The target is the bacillithiol system redox-active protein YtxJ from Candidatus Nomurabacteria, possibly a single domain of it.

Target sequence: MKNFLKPTTLLEIIEHSVKEPVLVFKHSLTCPISAGAYIRMNHGIEKKLIKYPVYIVVVQEKRELSNEIEQILNITHESPQIILIKNKQAIYDASHSDIQVNNIPLK

Starting nanobody, numbered sequentially along the chain: QVQLQESGGGLVQPGGSLRLSCAASGSISSVSSMGWYRQAPGKQREPVAISAFNGSLDYAEPVKGRFTISRDNAQNKVYLQMNSLKPEDTAVYYCWLFDYERLSESWGQGTQVTVSS

Every structure and effect described here comes from comparing computed models of the complex, and none is measured.

Problem: Rate the CDR1 swap S33I for predicted binding: does it help, hurt, or do neither?

Solution: It hurts badly. The binder's S33 hydrogen-bonds to the backbone of target L29, while the mutant has no reliable docked position. Isoleucine lacks the hydroxyl and adds branched bulk, either of which could disturb this close approach.

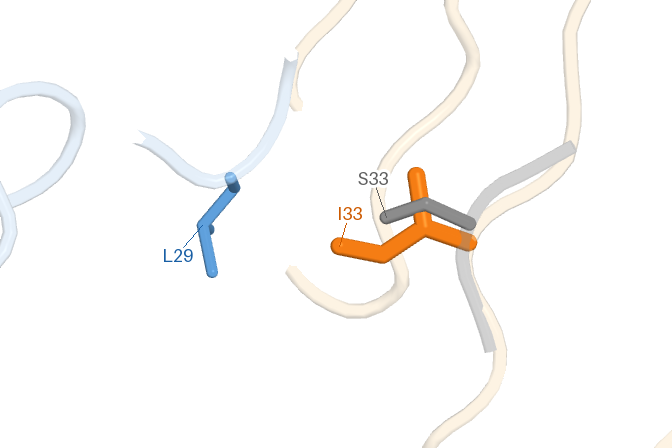
S33I beside target L29, with the old side chain in gray, the new one in orange and target residues in blue. In every panel, a dashed line is a polar contact in that particular model; some don't hold up in repeat predictions, and the text doesn't count them.

Problem: Choose a label for the predicted effect of A52S, in CDR2: beneficial, detrimental, or neutral.

Solution: Strongly detrimental. The binder's A52 rests against target L29, and with serine the model cannot place the binder confidently. A hydroxyl may be costly beside a leucine, which offers it no side-chain hydrogen bond.

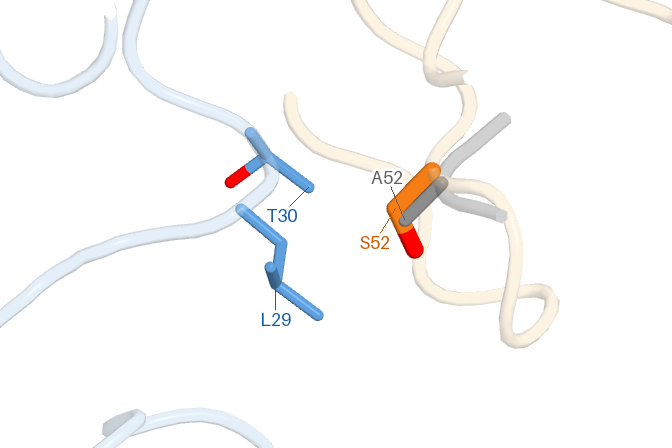
A52S with target L29 and T30.

Problem: For the CDR2 mutant I50L, which way does predicted binding move?

Solution: It hardly moves. Leucine lies against target T30 just as isoleucine does, although the binder's D58 loses its packing there. The position seems to tolerate a reshaped hydrocarbon side chain. The starting sequence remains the working design.

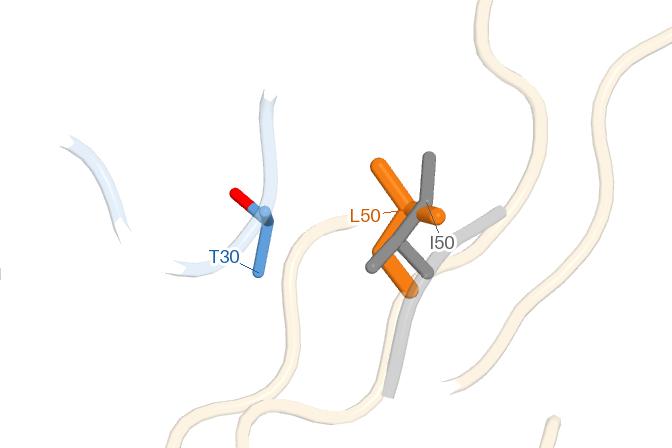
I50L with target T30.

Problem: Is the CDR2 mutant F53Y/N54Y predicted to be a stronger or a weaker binder than the working design?

Solution: A much weaker one. Both original residues touch target L29, and the mutant finds no convincing pose. Two adjacent tyrosines might crowd the loop, but this pair alone cannot show which swap is responsible.

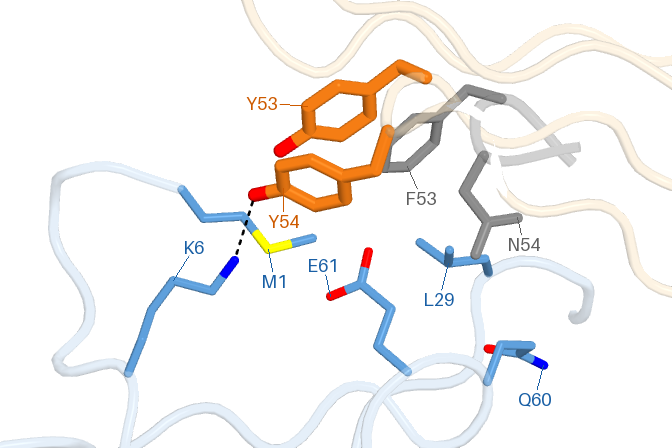
F53Y/N54Y with target M1, K6, L29, Q60 and E61.

Problem: True or false: the CDR3 mutant Y100F is expected to outperform the working design.

Solution: False, it falls far short. The binder's Y100 nestles among target M1, H27, L29 and Y38 and hydrogen-bonds to H27. Phenylalanine keeps the ring, yet the docking becomes uncertain. Since only the hydroxyl is removed, that hydrogen bond probably matters a great deal.

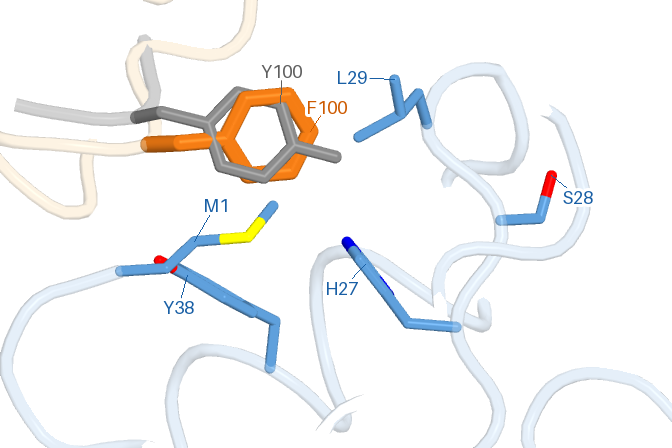
Y100F with target M1, H27, S28, L29 and Y38.

Problem: How does W96F/Y100L, in CDR3, affect predicted recognition of the target?

Solution: Recognition suffers greatly, and no dependable pose emerges. The binder's W96 covers target C31 and P32, where phenylalanine would offer less surface. Leucine at 100 gives up both the ring and the bond to target H27. That could be enough by itself, so the cost of W96F is unknown.

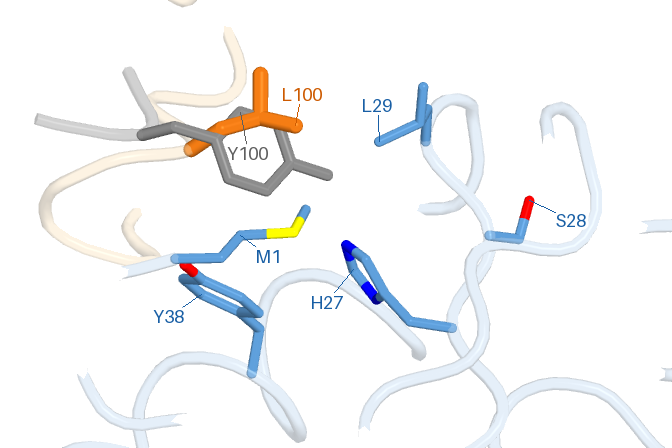
Y100L, laid onto the earlier design's pose, with target M1, H27, S28, L29 and Y38.

Problem: Is I50W/Y100I, spanning CDR2 and CDR3, predicted to help, hurt, or make no difference?

Solution: It hurts severely, leaving the binder's placement unresolved. Tryptophan puts a large ring where isoleucine meets target T30, and position 100 again loses its means of bonding to target H27. The second loss makes it impossible to judge whether tryptophan fits.

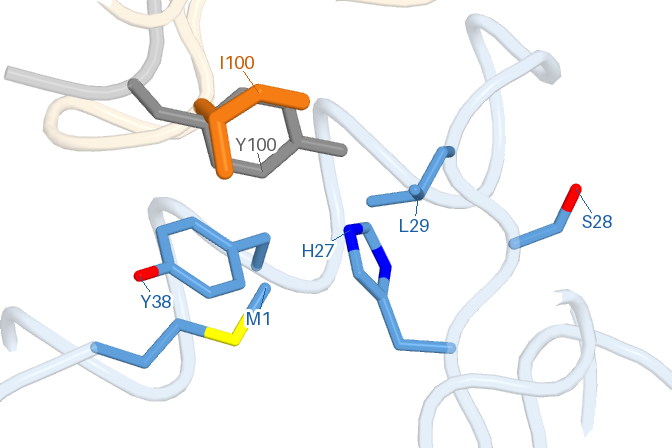
Y100I, laid onto the earlier design's pose, with target M1, H27, S28, L29 and Y38.

Problem: Would you call N54Y alone beneficial, detrimental, or neutral for modelled binding?

Solution: Highly detrimental. The binder's small, polar N54 sits against target L29, and tyrosine leaves no trustworthy complex, perhaps because the CDR2 turn cannot accommodate it. This swap is sufficient to account for the result with F53Y/N54Y.

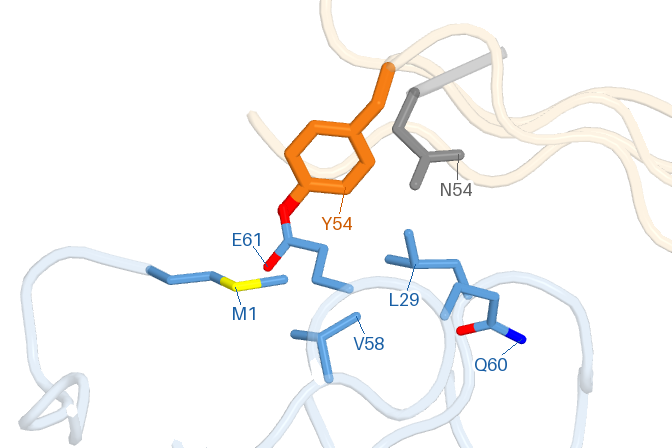
N54Y with target M1, L29, V58, Q60 and E61.

Problem: In which direction, if any, does the CDR3 swap E105Q shift predicted binding?

Solution: Upward. Glutamate only grazes target P32, whereas glutamine settles against it. A neutral amide may sit more easily beside the nonpolar proline ring, but the contact change is small and the explanation tentative. E105Q enters the working design.

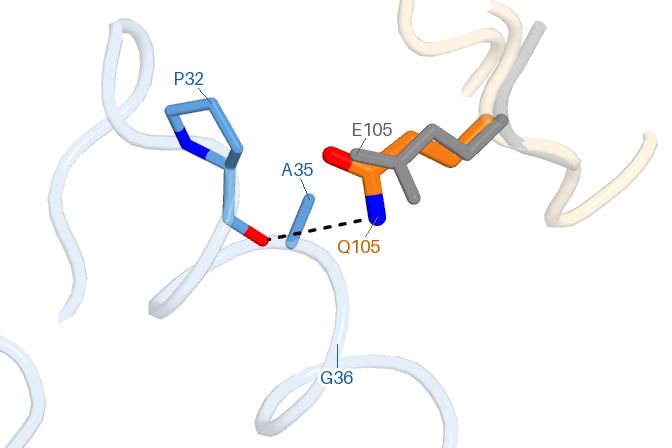
E105Q with target P32, A35 and G36.

Problem: Which better describes N54S/F98Y, in CDR2 and CDR3: a stronger predicted binder than the working design, or a weaker one?

Solution: A far weaker one, with no credible docking. In the working design, N54 touches target L29 and hydrogen-bonds to E61, while F98 lies on the target helix at A35, Y38 and I39. Serine may be too short for the first role, and tyrosine brings a hydroxyl to a largely hydrophobic patch. Either could be the cause.

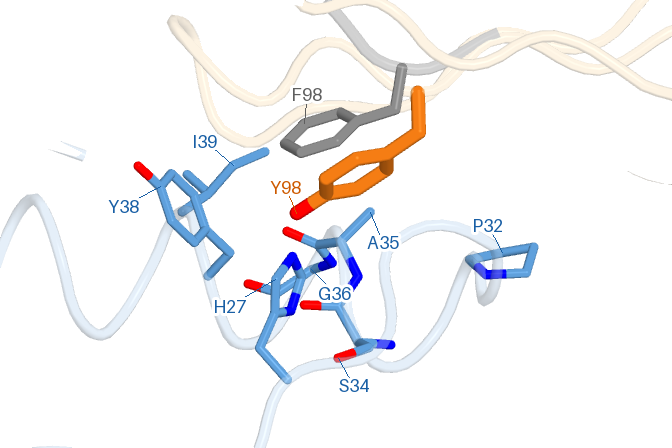
F98Y, laid onto the earlier design's pose, with target H27, P32, S34, A35, G36, Y38 and I39.

Problem: True or false: I50V/L103V, in CDR2 and CDR3, beats the working design in predicted binding.

Solution: True. V50 keeps the contact with target T30, and V103 retains leucine's contacts with target Y38 and N42 while adding I39. The compact valine may fit the helix surface more closely, though the gain belongs to the pair. Both swaps are carried forward.

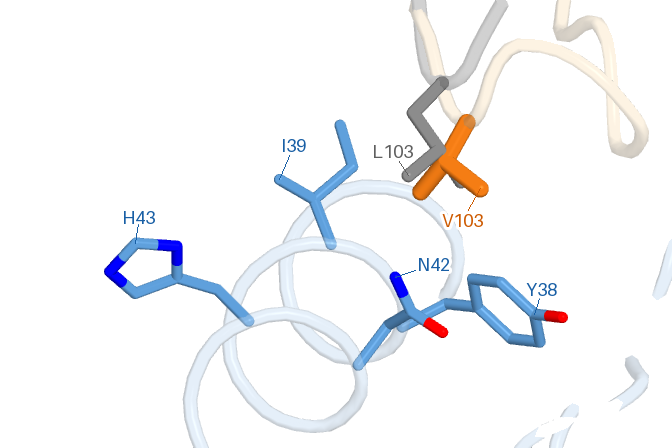
L103V with target Y38, I39, N42 and H43.

Problem: What does the CDR2 swap F53S do to modelled recognition?

Solution: Recognition improves. The binder's F53 leans on target M1 and L29, while serine merely brushes L29. Lost contacts do not explain a gain, though a smaller residue might let the rest of the loop seat better. F53S joins the working design.

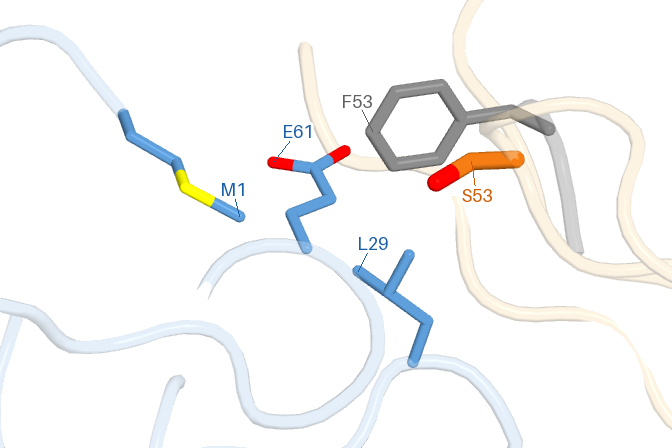
F53S with target M1, L29 and E61.

Problem: Rate S53Y for predicted binding: does it help, hurt, or do neither?

Solution: It hurts. Where serine scarcely reaches L29, tyrosine contacts target M1 and L29 and hydrogen-bonds to E61. Both aromatic residues thus fare worse than serine, suggesting that a ring here costs more than its contacts repay. S53 stays.

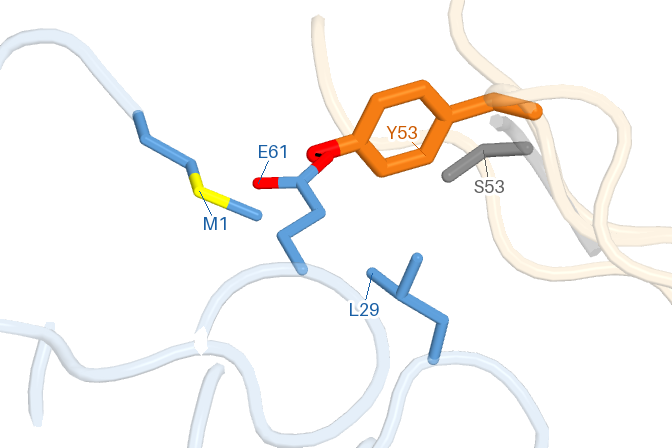
S53Y with target M1, L29 and E61.

Problem: Label the predicted effect of V50I/Q105H, in CDR2 and CDR3: beneficial, detrimental, or neutral.

Solution: Detrimental. Isoleucine meets target T30 as valine does. Histidine at 105 trades target P32 for I39, and the binder's W96 picks up target A35. Leaving the proline may be the cost, but restoring isoleucine could also undo part of the earlier gain.

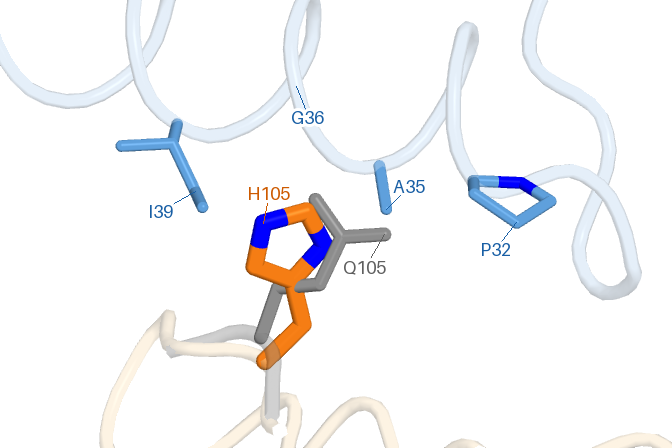
Q105H with target P32, A35, G36 and I39.

Problem: For the CDR2 mutant V50Q/S53V, which way does predicted binding go?

Solution: There is no clear change. Glutamine maintains the contact with target T30, and valine at 53 makes fuller contact with target L29 than serine does. Both positions appear to have some latitude, unless opposing effects cancel. The working design keeps V50 and S53.

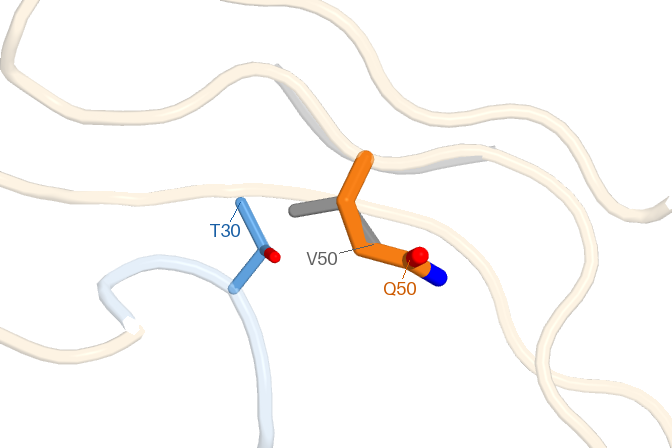
V50Q with target T30.

Problem: Is the CDR3 mutant Y100Q/V103D expected to bind more strongly or more weakly than the working design?

Solution: Much more weakly. Q100 still reaches target M1 and Y38 but loses L29 and H27, hydrogen bond included. D103 gives up target Y38 and bonds to N42, placing a charge beside hydrophobic I39. Elsewhere, the binder's F98 gains target H27 and its Q105 bonds to the backbone of target P32, without making up the loss. The result fits a need for tyrosine at 100, although aspartate may contribute.

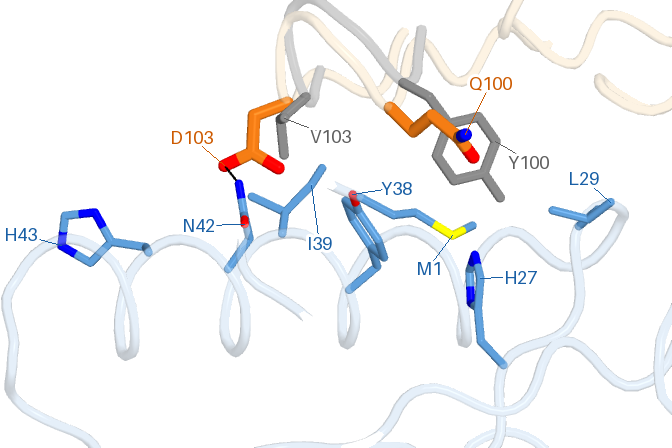
Y100Q/V103D with target M1, H27, L29, Y38, I39, N42 and H43.

Problem: True or false: S33I/N54L, in CDR1 and CDR2, is predicted to outdo the working design.

Solution: False, it does far worse. I33 loses the backbone hydrogen bond and only skims target L29, while L54 leaves L29 and finds no lasting partner. The binder's A52 also loses L29, and its D58 no longer bonds to target T30. The grip on this target loop seems to loosen as a whole, and S33I has already proved damaging alone.

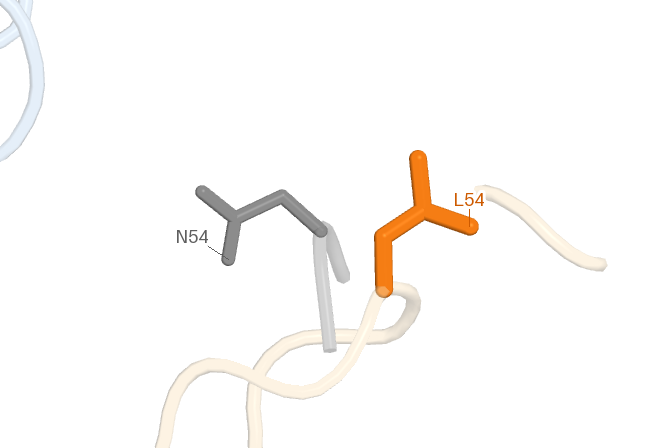
N54L, with the old binder laid onto the new pose and no target residue near enough to draw.

Problem: How well is the CDR1 mutant S33Y predicted to recognise the target, relative to the working design?

Solution: Far less well. Tyrosine presses on target L29 but does not reproduce serine's backbone hydrogen bond. The binder's A52 and N54 both lose L29, and its D58 loses the bond to target T30. Bulk at 33 probably holds the neighbouring CDR2 away from the target, which also fits the isoleucine mutants.

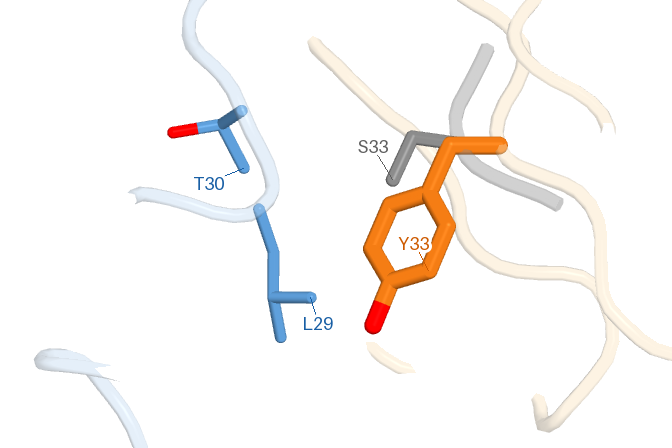
S33Y with target L29 and T30.

Problem: Does the CDR3 swap Q105E help predicted binding, hurt it, or leave it alone?

Solution: It leaves it about the same. Glutamate exchanges glutamine's packing against target P32 for glancing contacts with P32, A35 and I39, and the binder's N54 gains contact with target E61. The earlier advantage of glutamine therefore seems to depend on the surrounding sequence, and the contacts do not settle why. Q105 is retained.

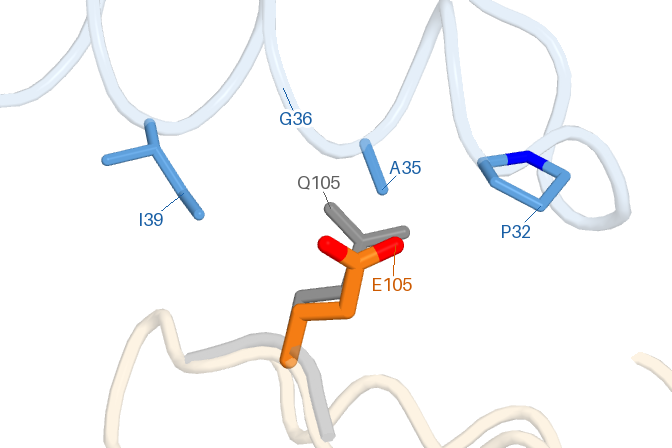
Q105E with target P32, A35, G36 and I39.

The best design overall carries I50V/F53S/L103V/E105Q. Its interface is modelled with confidence, and its predicted binding is far better than that of the starting nanobody.

Final sequence: QVQLQESGGGLVQPGGSLRLSCAASGSISSVSSMGWYRQAPGKQREPVAVSASNGSLDYAEPVKGRFTISRDNAQNKVYLQMNSLKPEDTAVYYCWLFDYERVSQSWGQGTQVTVSS

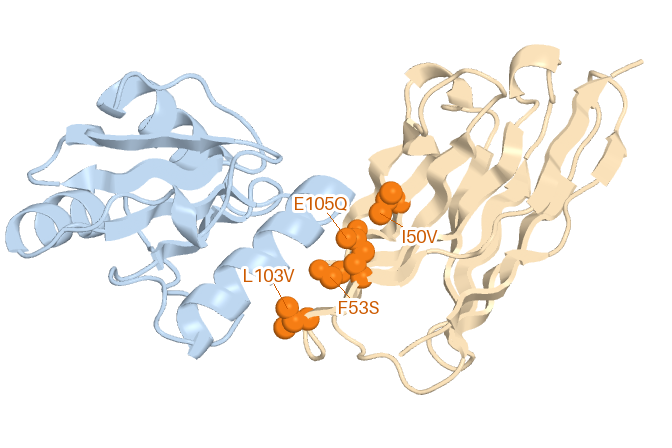
The whole final complex, with the target in pale blue, the binder in pale orange and the side chains that differ from the start as orange spheres.

The predictions favor a binder that holds the target's L29 to P32 stretch closely and covers the adjoining helix with hydrophobic side chains. At target L29, they favor the binder's small S33 for its backbone hydrogen bond, with A52 and N54 alongside. The binder's D58 side chain and framework Y37 hydrogen-bond to target T30, while its W96, Y37 and W107 gather around target P32. D58, Y37 and W107 are never swapped, so their importance is inferred from contacts alone.

In CDR3, the predictions favor tyrosine at 100, with its ring among target M1, L29 and Y38 and a hydrogen bond to H27. Nonpolar F98 and V103 appear to suit the target helix from A35 to N42, although both are changed only in pairs. There is more freedom at binder position 50, which takes several medium-sized side chains, at 53, where serine does better than an aromatic ring, and at 105, where glutamine and glutamate finish about level.

The swaps to avoid, by these predictions, are bulky residues at 33, serine at 52, tyrosine at 54 and any of the tested replacements for Y100. Extra contacts are a poor guide by themselves, since this target appears to reward a close fit that preserves the hydrogen bonds to its H27, L29 and T30.